# Fitting a helical minibinder to ribonuclease P protein

Arginine and lysine side chains surround exposed aromatic and aliphatic groups at this site, so a binder has to cover nonpolar surface while accommodating considerable positive charge. The site belongs to the ribonuclease P protein component of Synechococcus sp., and the binder was a 68-residue helical miniprotein. All structures and binding effects described here were predicted by computation, and none was measured.

Target sequence: MALPRCHRLRQRDRFPALYRGGRKLSTPSLLLRWLPQAEIESVNESRFAIVISLKVHKRAVRRNRLRRRLQAALLRLRDRLRPGFDGLLTVKPGLDLDTSTSQFLQELEDLLTRAEIIHGRQ

Starting binder: SEKAKNAAIDRLFAMMKESAREGFSGEHQRAFKAQVEKDQREFPENADIFEHIYAVYMNFAEEAAANQ

Here is the predicted structure of the unmutated complex.
């Protein structure tokens, strides 16, 4: 399941800022870099890009399987997302390639809670 | 230095923009990979950042190929 357009980080000029000085948090399988969005006159939904290194797996089909699982996990948290952040989610080398959507959901929820990007459950 | 590292990051994203404009040709892909490897040698403490930037590049290149 692909992310809705409003949650996709599409502005390529944001990536340098995220790598130069984005805030970082990690779990065993995931790394989050994030910053507040640069736009000051409007509030947009939080946007994410998902990056999976060739060191995780050399074959694109395998990396895309992991990407879809992480997208599905993020979409399950959609209603809890606070607006106004740009985030880059990276899958770490050495993770179990069979990592399920549910495991990604647990780690993603932890990351986004610690970053204060999601609200607690209602 | 932090300024030199940030300049290397900015250079890679400028190369990525040019590669995207030219359709991620094999020549551009080889040049990008070579520059990433050079930056990893120059900034070994930050080699993971440059690996992740290479992953960003390859994700865009693969997306472009899939749309043809």
């Amino acid at each position: 399941m692909a992310l809705p357009r409003c949650h996709r980080l599409r502005q390529r000029d944001r990536f340098p800022a995220l790598y130069r000085g984005g805030r970082k948090l990690s779990t065993p399988s995931l790394l989050l870099r994030w910053l507040p969005q640069a736009e000051i006159e409007s509030v947009n939904e939080s946007r994410f890009a998902i990056v999976i290194s060739l060191k995780v797996h050399k074959r694109a089909v395998r990396r895309n399987r992991l990407r879809r699982r992480l997208q599905a996990a993020l979409l399950r948290l959609r209603d809890r997302l606070r607006p106004g952040f740009d985030g880059l989610l990276t899958v770490k080398p050495g993770l179990d390639l069979d990592t399920s959507t549910s495991q990604f959901l647990q780690e993603l929820e932890d990351l986004l809670t610690r970053a204060e990007i999601i609200h607690g459950r209602q | 230095s932090e300024k030199a590292k940030n300049a290397a990051i900015d250079r890679l994203f400028a190369m990525m923009k040019e590669s995207a404009r030219e359709g991620f040709s094999g020549e551009h892909q080889r040049a990008f990979k070579a520059q990433v490897e050079k930056d990893q040698r120059e900034f070994p403490e930050n080699a993971d950042i440059f690996e992740h930037i290479y992953a960003v590049y390859m994700n865009f290149a693969e997306e472009a190929a899939a749309n043809q």

Each mutant was made from, and compared with, the template, meaning the best design up to that point.

## The end of helix 3

E62S shortened binder Glu62, which formed a salt bridge with target Arg63. The mutant ranked lower than the template. Serine made no lasting contact, and the hydrogen bond from binder Asn59 to target Arg67 disappeared, as did the contact of binder Tyr54 with target Leu54. The charge pair probably steadied this end of the helix.

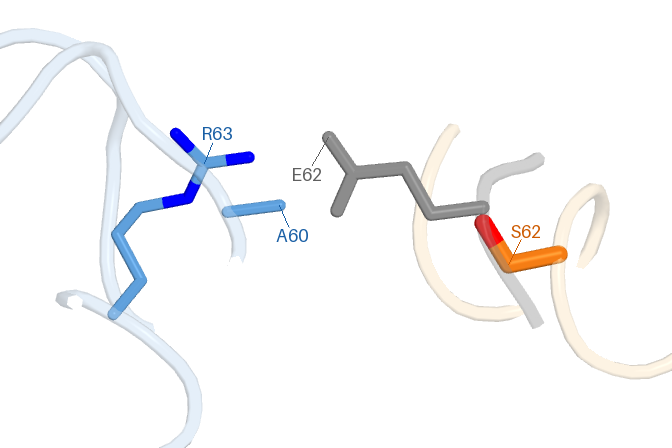
E62S near target Ala60 and Arg63, with the old side chain gray, the new one orange and target residues blue. Only one of the repeated predictions is pictured each time, with dashes for its possible hydrogen bonds; a bond that most other predictions lack is treated as absent in the text.

E62Y replaced the same salt-bridging glutamate with an aromatic residue, and was predicted to bind more weakly. Tyrosine rested against target Ala60, apparently a poor exchange for a negative charge beside Arg63.

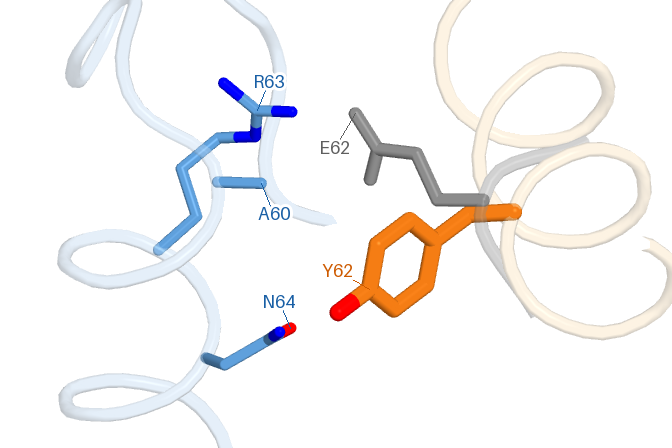
E62Y with target Ala60, Arg63 and Asn64.

## Around target Tyr19, and outward to helix 2

H52F altered binder His52, which lay against target Tyr19 and Thr90. It scored below the template. Phenylalanine kept Tyr19 and traded Thr90 for target Leu88, while binder Ile9 lost touch with target Tyr19 and Arg20. The larger ring may have disturbed the seating of helix 1.

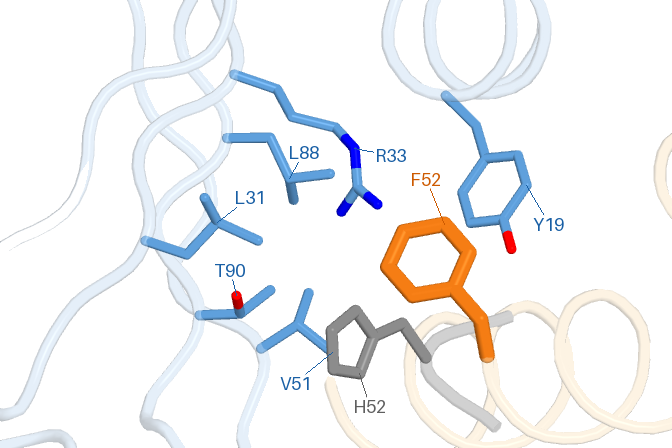
H52F among target residues including Tyr19, Leu88 and Thr90.

H52Y put a phenol in that same place by target Tyr19 and Thr90. This mutant ranked far worse. Tyrosine retained both neighbours, hydrogen-bonded to Thr90 and reached target Arg33 and Leu88. However, helix 1 lost some contact with target Tyr19 and Arg20, and binder Glu51 lost its hydrogen bond to target Ser53. Accommodating the bulk seemed to cost more than the local gains repaid.

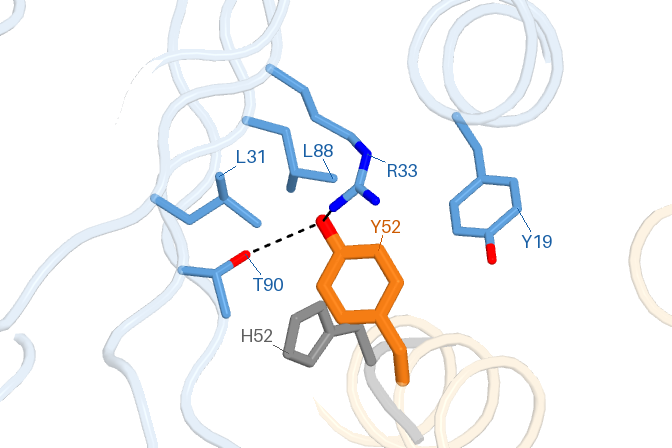
H52Y with target Tyr19, Leu31, Arg33, Leu88 and Thr90.

Q35E added a negative charge at binder Gln35, a helix 2 residue with no persistent target contact. The ranking was essentially unchanged. Glutamate found no partner either, and was presumably too remote to benefit from the target's basic surface. The edit was not kept.

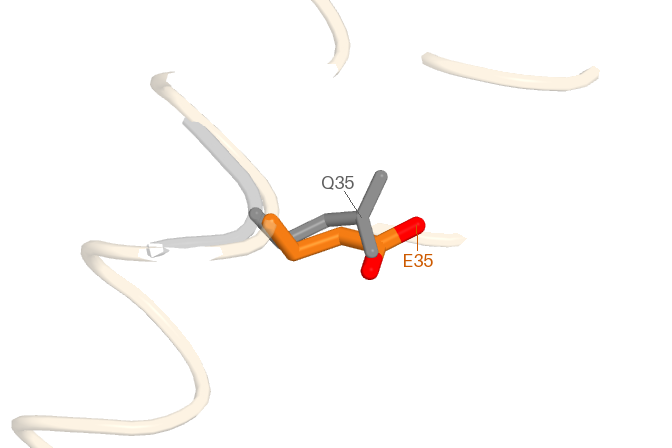
Q35E, with no target residue near enough to be drawn.

I53E introduced the same charge at binder Ile53, which leaned on target Tyr19. It was expected to reduce affinity sharply. Glutamate still touched the ring, but binder Phe13 and Val56 no longer did, and Phe13 also left target Phe15 for Arg12 and Asp13. A carboxylate is costly to shield from water, and it probably disrupted this hydrophobic cluster.

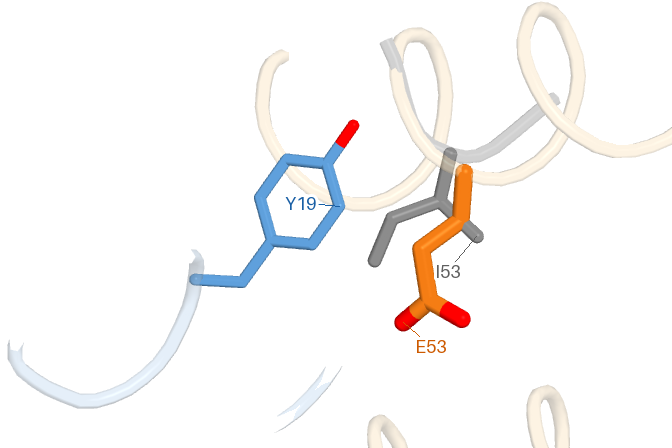
I53E beside target Tyr19.

## Helix 3 from target Ser53 to Arg63

A55S added a hydroxyl to binder Ala55, which sat against target Ser53. The mutant ranked higher and became the template. Serine kept that contact and hydrogen-bonded to the backbone of target Leu54. Binder Asn59 gained a bond to the backbone of target Ile52, and binder Met58 and Glu62 met target Leu54 and Ala60, respectively. These gains apparently outweighed contacts lost earlier in the helix, at binder Ile49, Glu51 and His52.

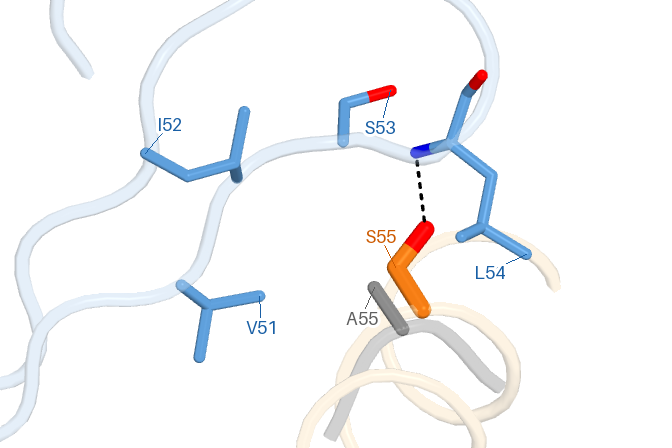
A55S with target Val51, Ile52, Ser53 and Leu54.

E62Y was then made on the Ser55 template, where binder Glu62 touched target Ala60 and paired with Arg63. It scored below that template. The ring contacted both residues but could not form a salt bridge, again suggesting that charge mattered more here than covered surface.

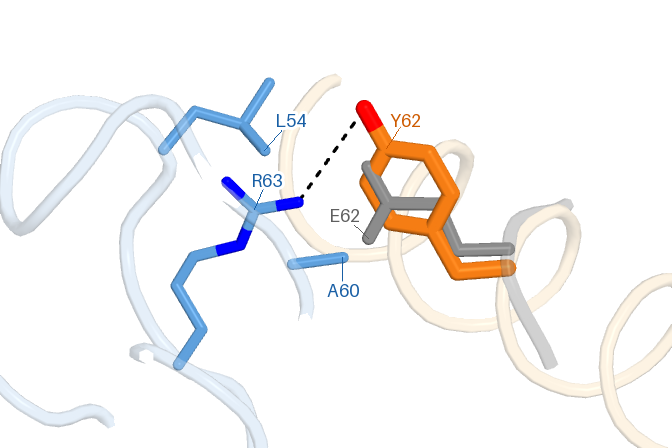
E62Y with target Leu54, Ala60 and Arg63.

## Helix 1 and the neighbouring face of helix 3

A20S changed binder Ala20, which only grazed target Arg12. Predicted binding stayed about level, and alanine was retained. Serine hydrogen-bonded to Arg12, while binder Ser55 lost its packing against target Ser53. A peripheral bond to a flexible arginine may offer little over bonds to water.

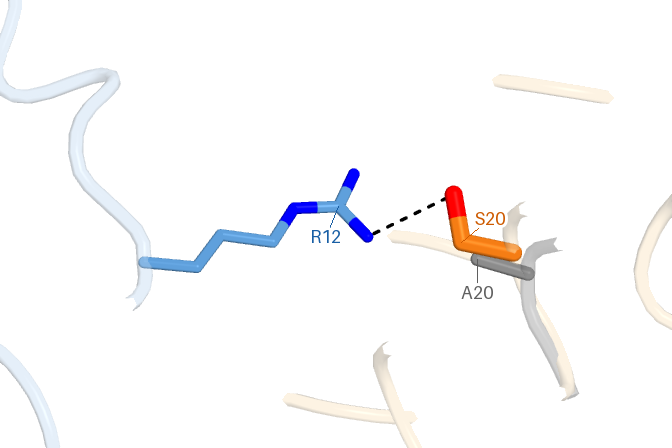
A20S beside target Arg12.

F13D removed the ring of binder Phe13, which nestled among target Phe15, Pro16 and Tyr19. The mutant was predicted to bind more weakly. Aspartate reached only Pro16, and binder Val56 parted from target Tyr19. New contacts elsewhere, including a hydrogen bond from binder His52 to that tyrosine, seemingly could not replace the aromatic cover.

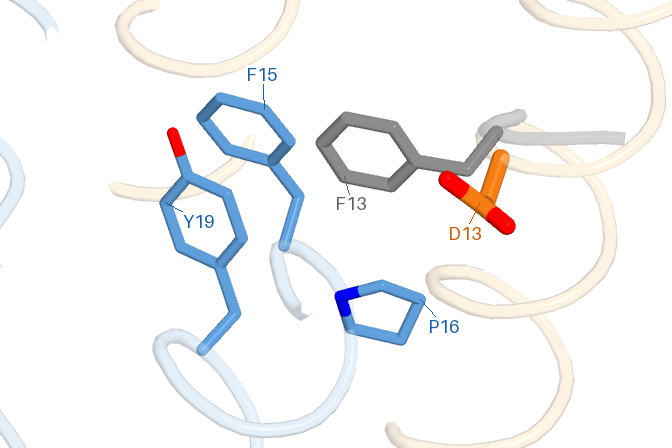
F13D facing target Phe15, Pro16 and Tyr19.

M58I put a branched side chain at binder Met58, which touched target Leu54. It ranked alongside the template and was not carried forward. Isoleucine preserved the contact, and binder Ile49 regained target Tyr19. Either nonpolar residue appeared adequate here.

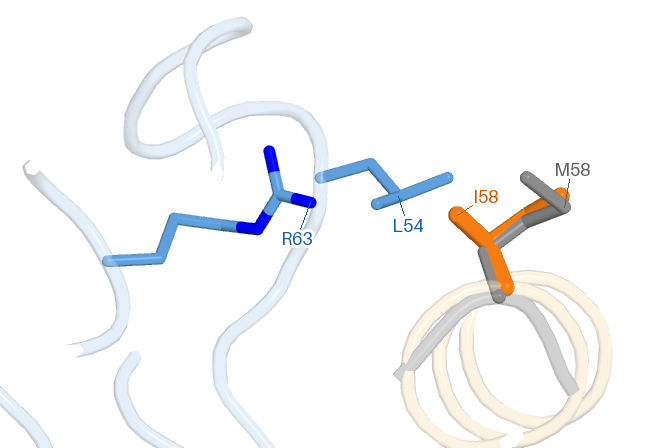
M58I with target Leu54 and Arg63.

N6S trimmed binder Asn6, which rested on target Arg20. This edit was expected to reduce affinity. Serine still touched Arg20, so the contacts did not explain the result.

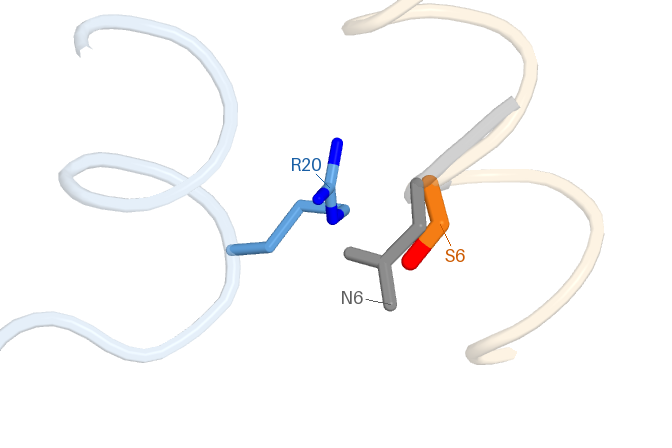
N6S beside target Arg20.

H52M substituted a flexible chain for binder His52, whose partner in this template was target Tyr19. The mutant ranked worse, although methionine touched target Ser53 and Thr90 as well as Tyr19. Together with the aromatic replacements, this suggested that histidine's compact, polar ring suited the position in a way that broader contact did not.

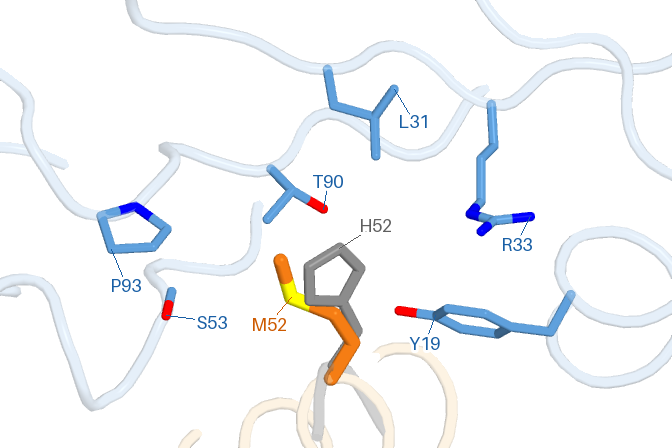
H52M among target residues including Tyr19, Arg33, Ser53 and Thr90.

I9Q placed an amide at binder Ile9, which lay across target Pro16, Tyr19 and Arg20. It ranked lower. Glutamine merely brushed Tyr19 and Arg20, and binder Val56 also lost Tyr19. Binder Asn6 gained hydrogen bonding to Arg20, but the loss of nonpolar packing likely counted for more.

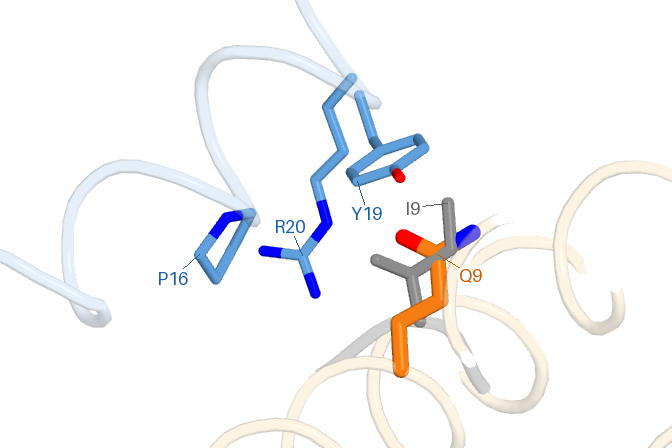
I9Q with target Pro16, Tyr19 and Arg20.

## Along the target strand

N59Q lengthened binder Asn59, which touched target Val51 and hydrogen-bonded to Arg67 and the Ile52 backbone. The mutant was predicted to bind more tightly and became the template, with Ser55 retained. Glutamine bonded to the backbone of both target Ile50 and Ile52, and lay against Arg67 without bonding to it. Binder Ile49 also returned to target Tyr19. The extra methylene probably let the amide engage the strand more fully.

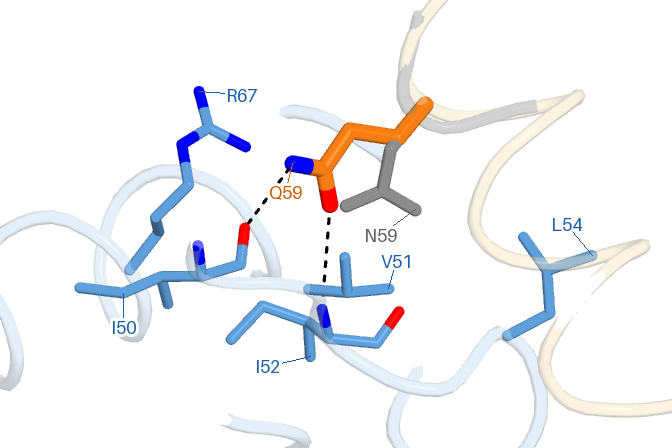
N59Q with target Ile50, Val51, Ile52, Leu54 and Arg67.

V56L enlarged binder Val56, which contacted target Phe15, Tyr19 and Val51. It scored above the Ser55/Gln59 template and was kept. Leucine held Phe15 and Val51 but left Tyr19, while binder His52 exchanged its Tyr19 contact for a hydrogen bond to target Arg33. Leucine may have filled the space better, and it generally favors helices more than valine does, though the contacts did not settle the cause.

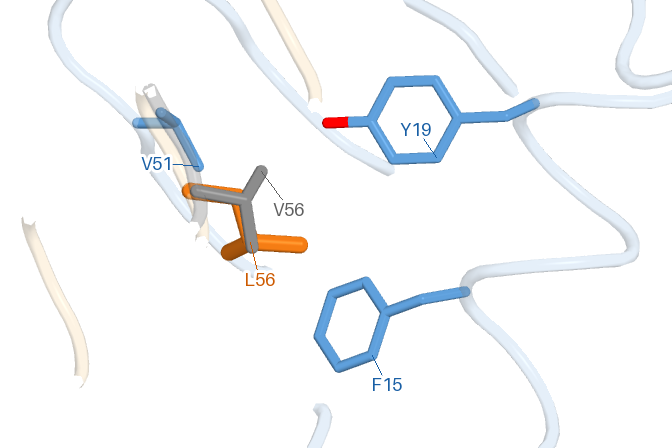
V56L with target Phe15, Tyr19 and Val51.

## The assembled interface

The best design overall carried A55S/V56L/N59Q. It ranked far better than the start, and its interface was predicted with confidence.

Final binder: SEKAKNAAIDRLFAMMKESAREGFSGEHQRAFKAQVEKDQREFPENADIFEHIYSLYMQFAEEAAANQ

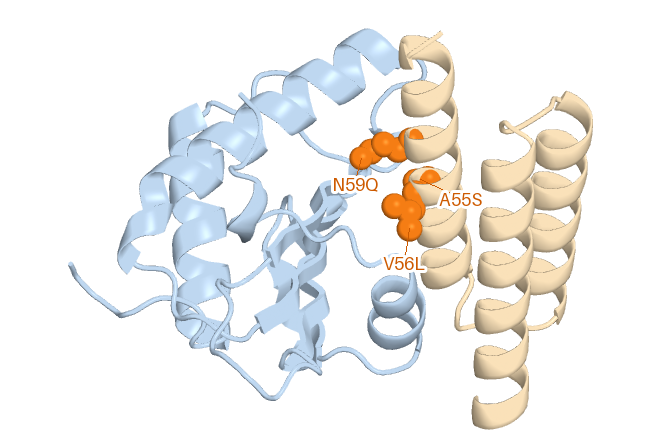
The final complex, with the target pale blue, the binder pale orange and the A55S/V56L/N59Q side chains as orange spheres.

The predictions favored hydrophobic cover over target Phe15, Pro16, Tyr19 and Val51, supplied by binder Ile9, Phe13, Ile53 and Leu56. Beside that patch, they favored polar groups that reached the target backbone: a small hydroxyl at binder position 55 for target Leu54, and a long amide at 59 for target Ile50 and Ile52. They also preferred histidine at binder position 52, asparagine over serine at 6, and an acid at 62 opposite target Arg63. Position 58 accepted methionine or isoleucine. Binder Asp10 paired with target Arg20, and binder Phe60 covered target Arg12 and Phe15, but neither position was varied.

The changes to avoid, by these predictions, were charged or polar residues within the hydrophobic cluster, larger or greasier replacements for binder His52, and loss of the Glu62 salt bridge. A distant negative charge or an added hydrogen bond at the rim made little predicted difference.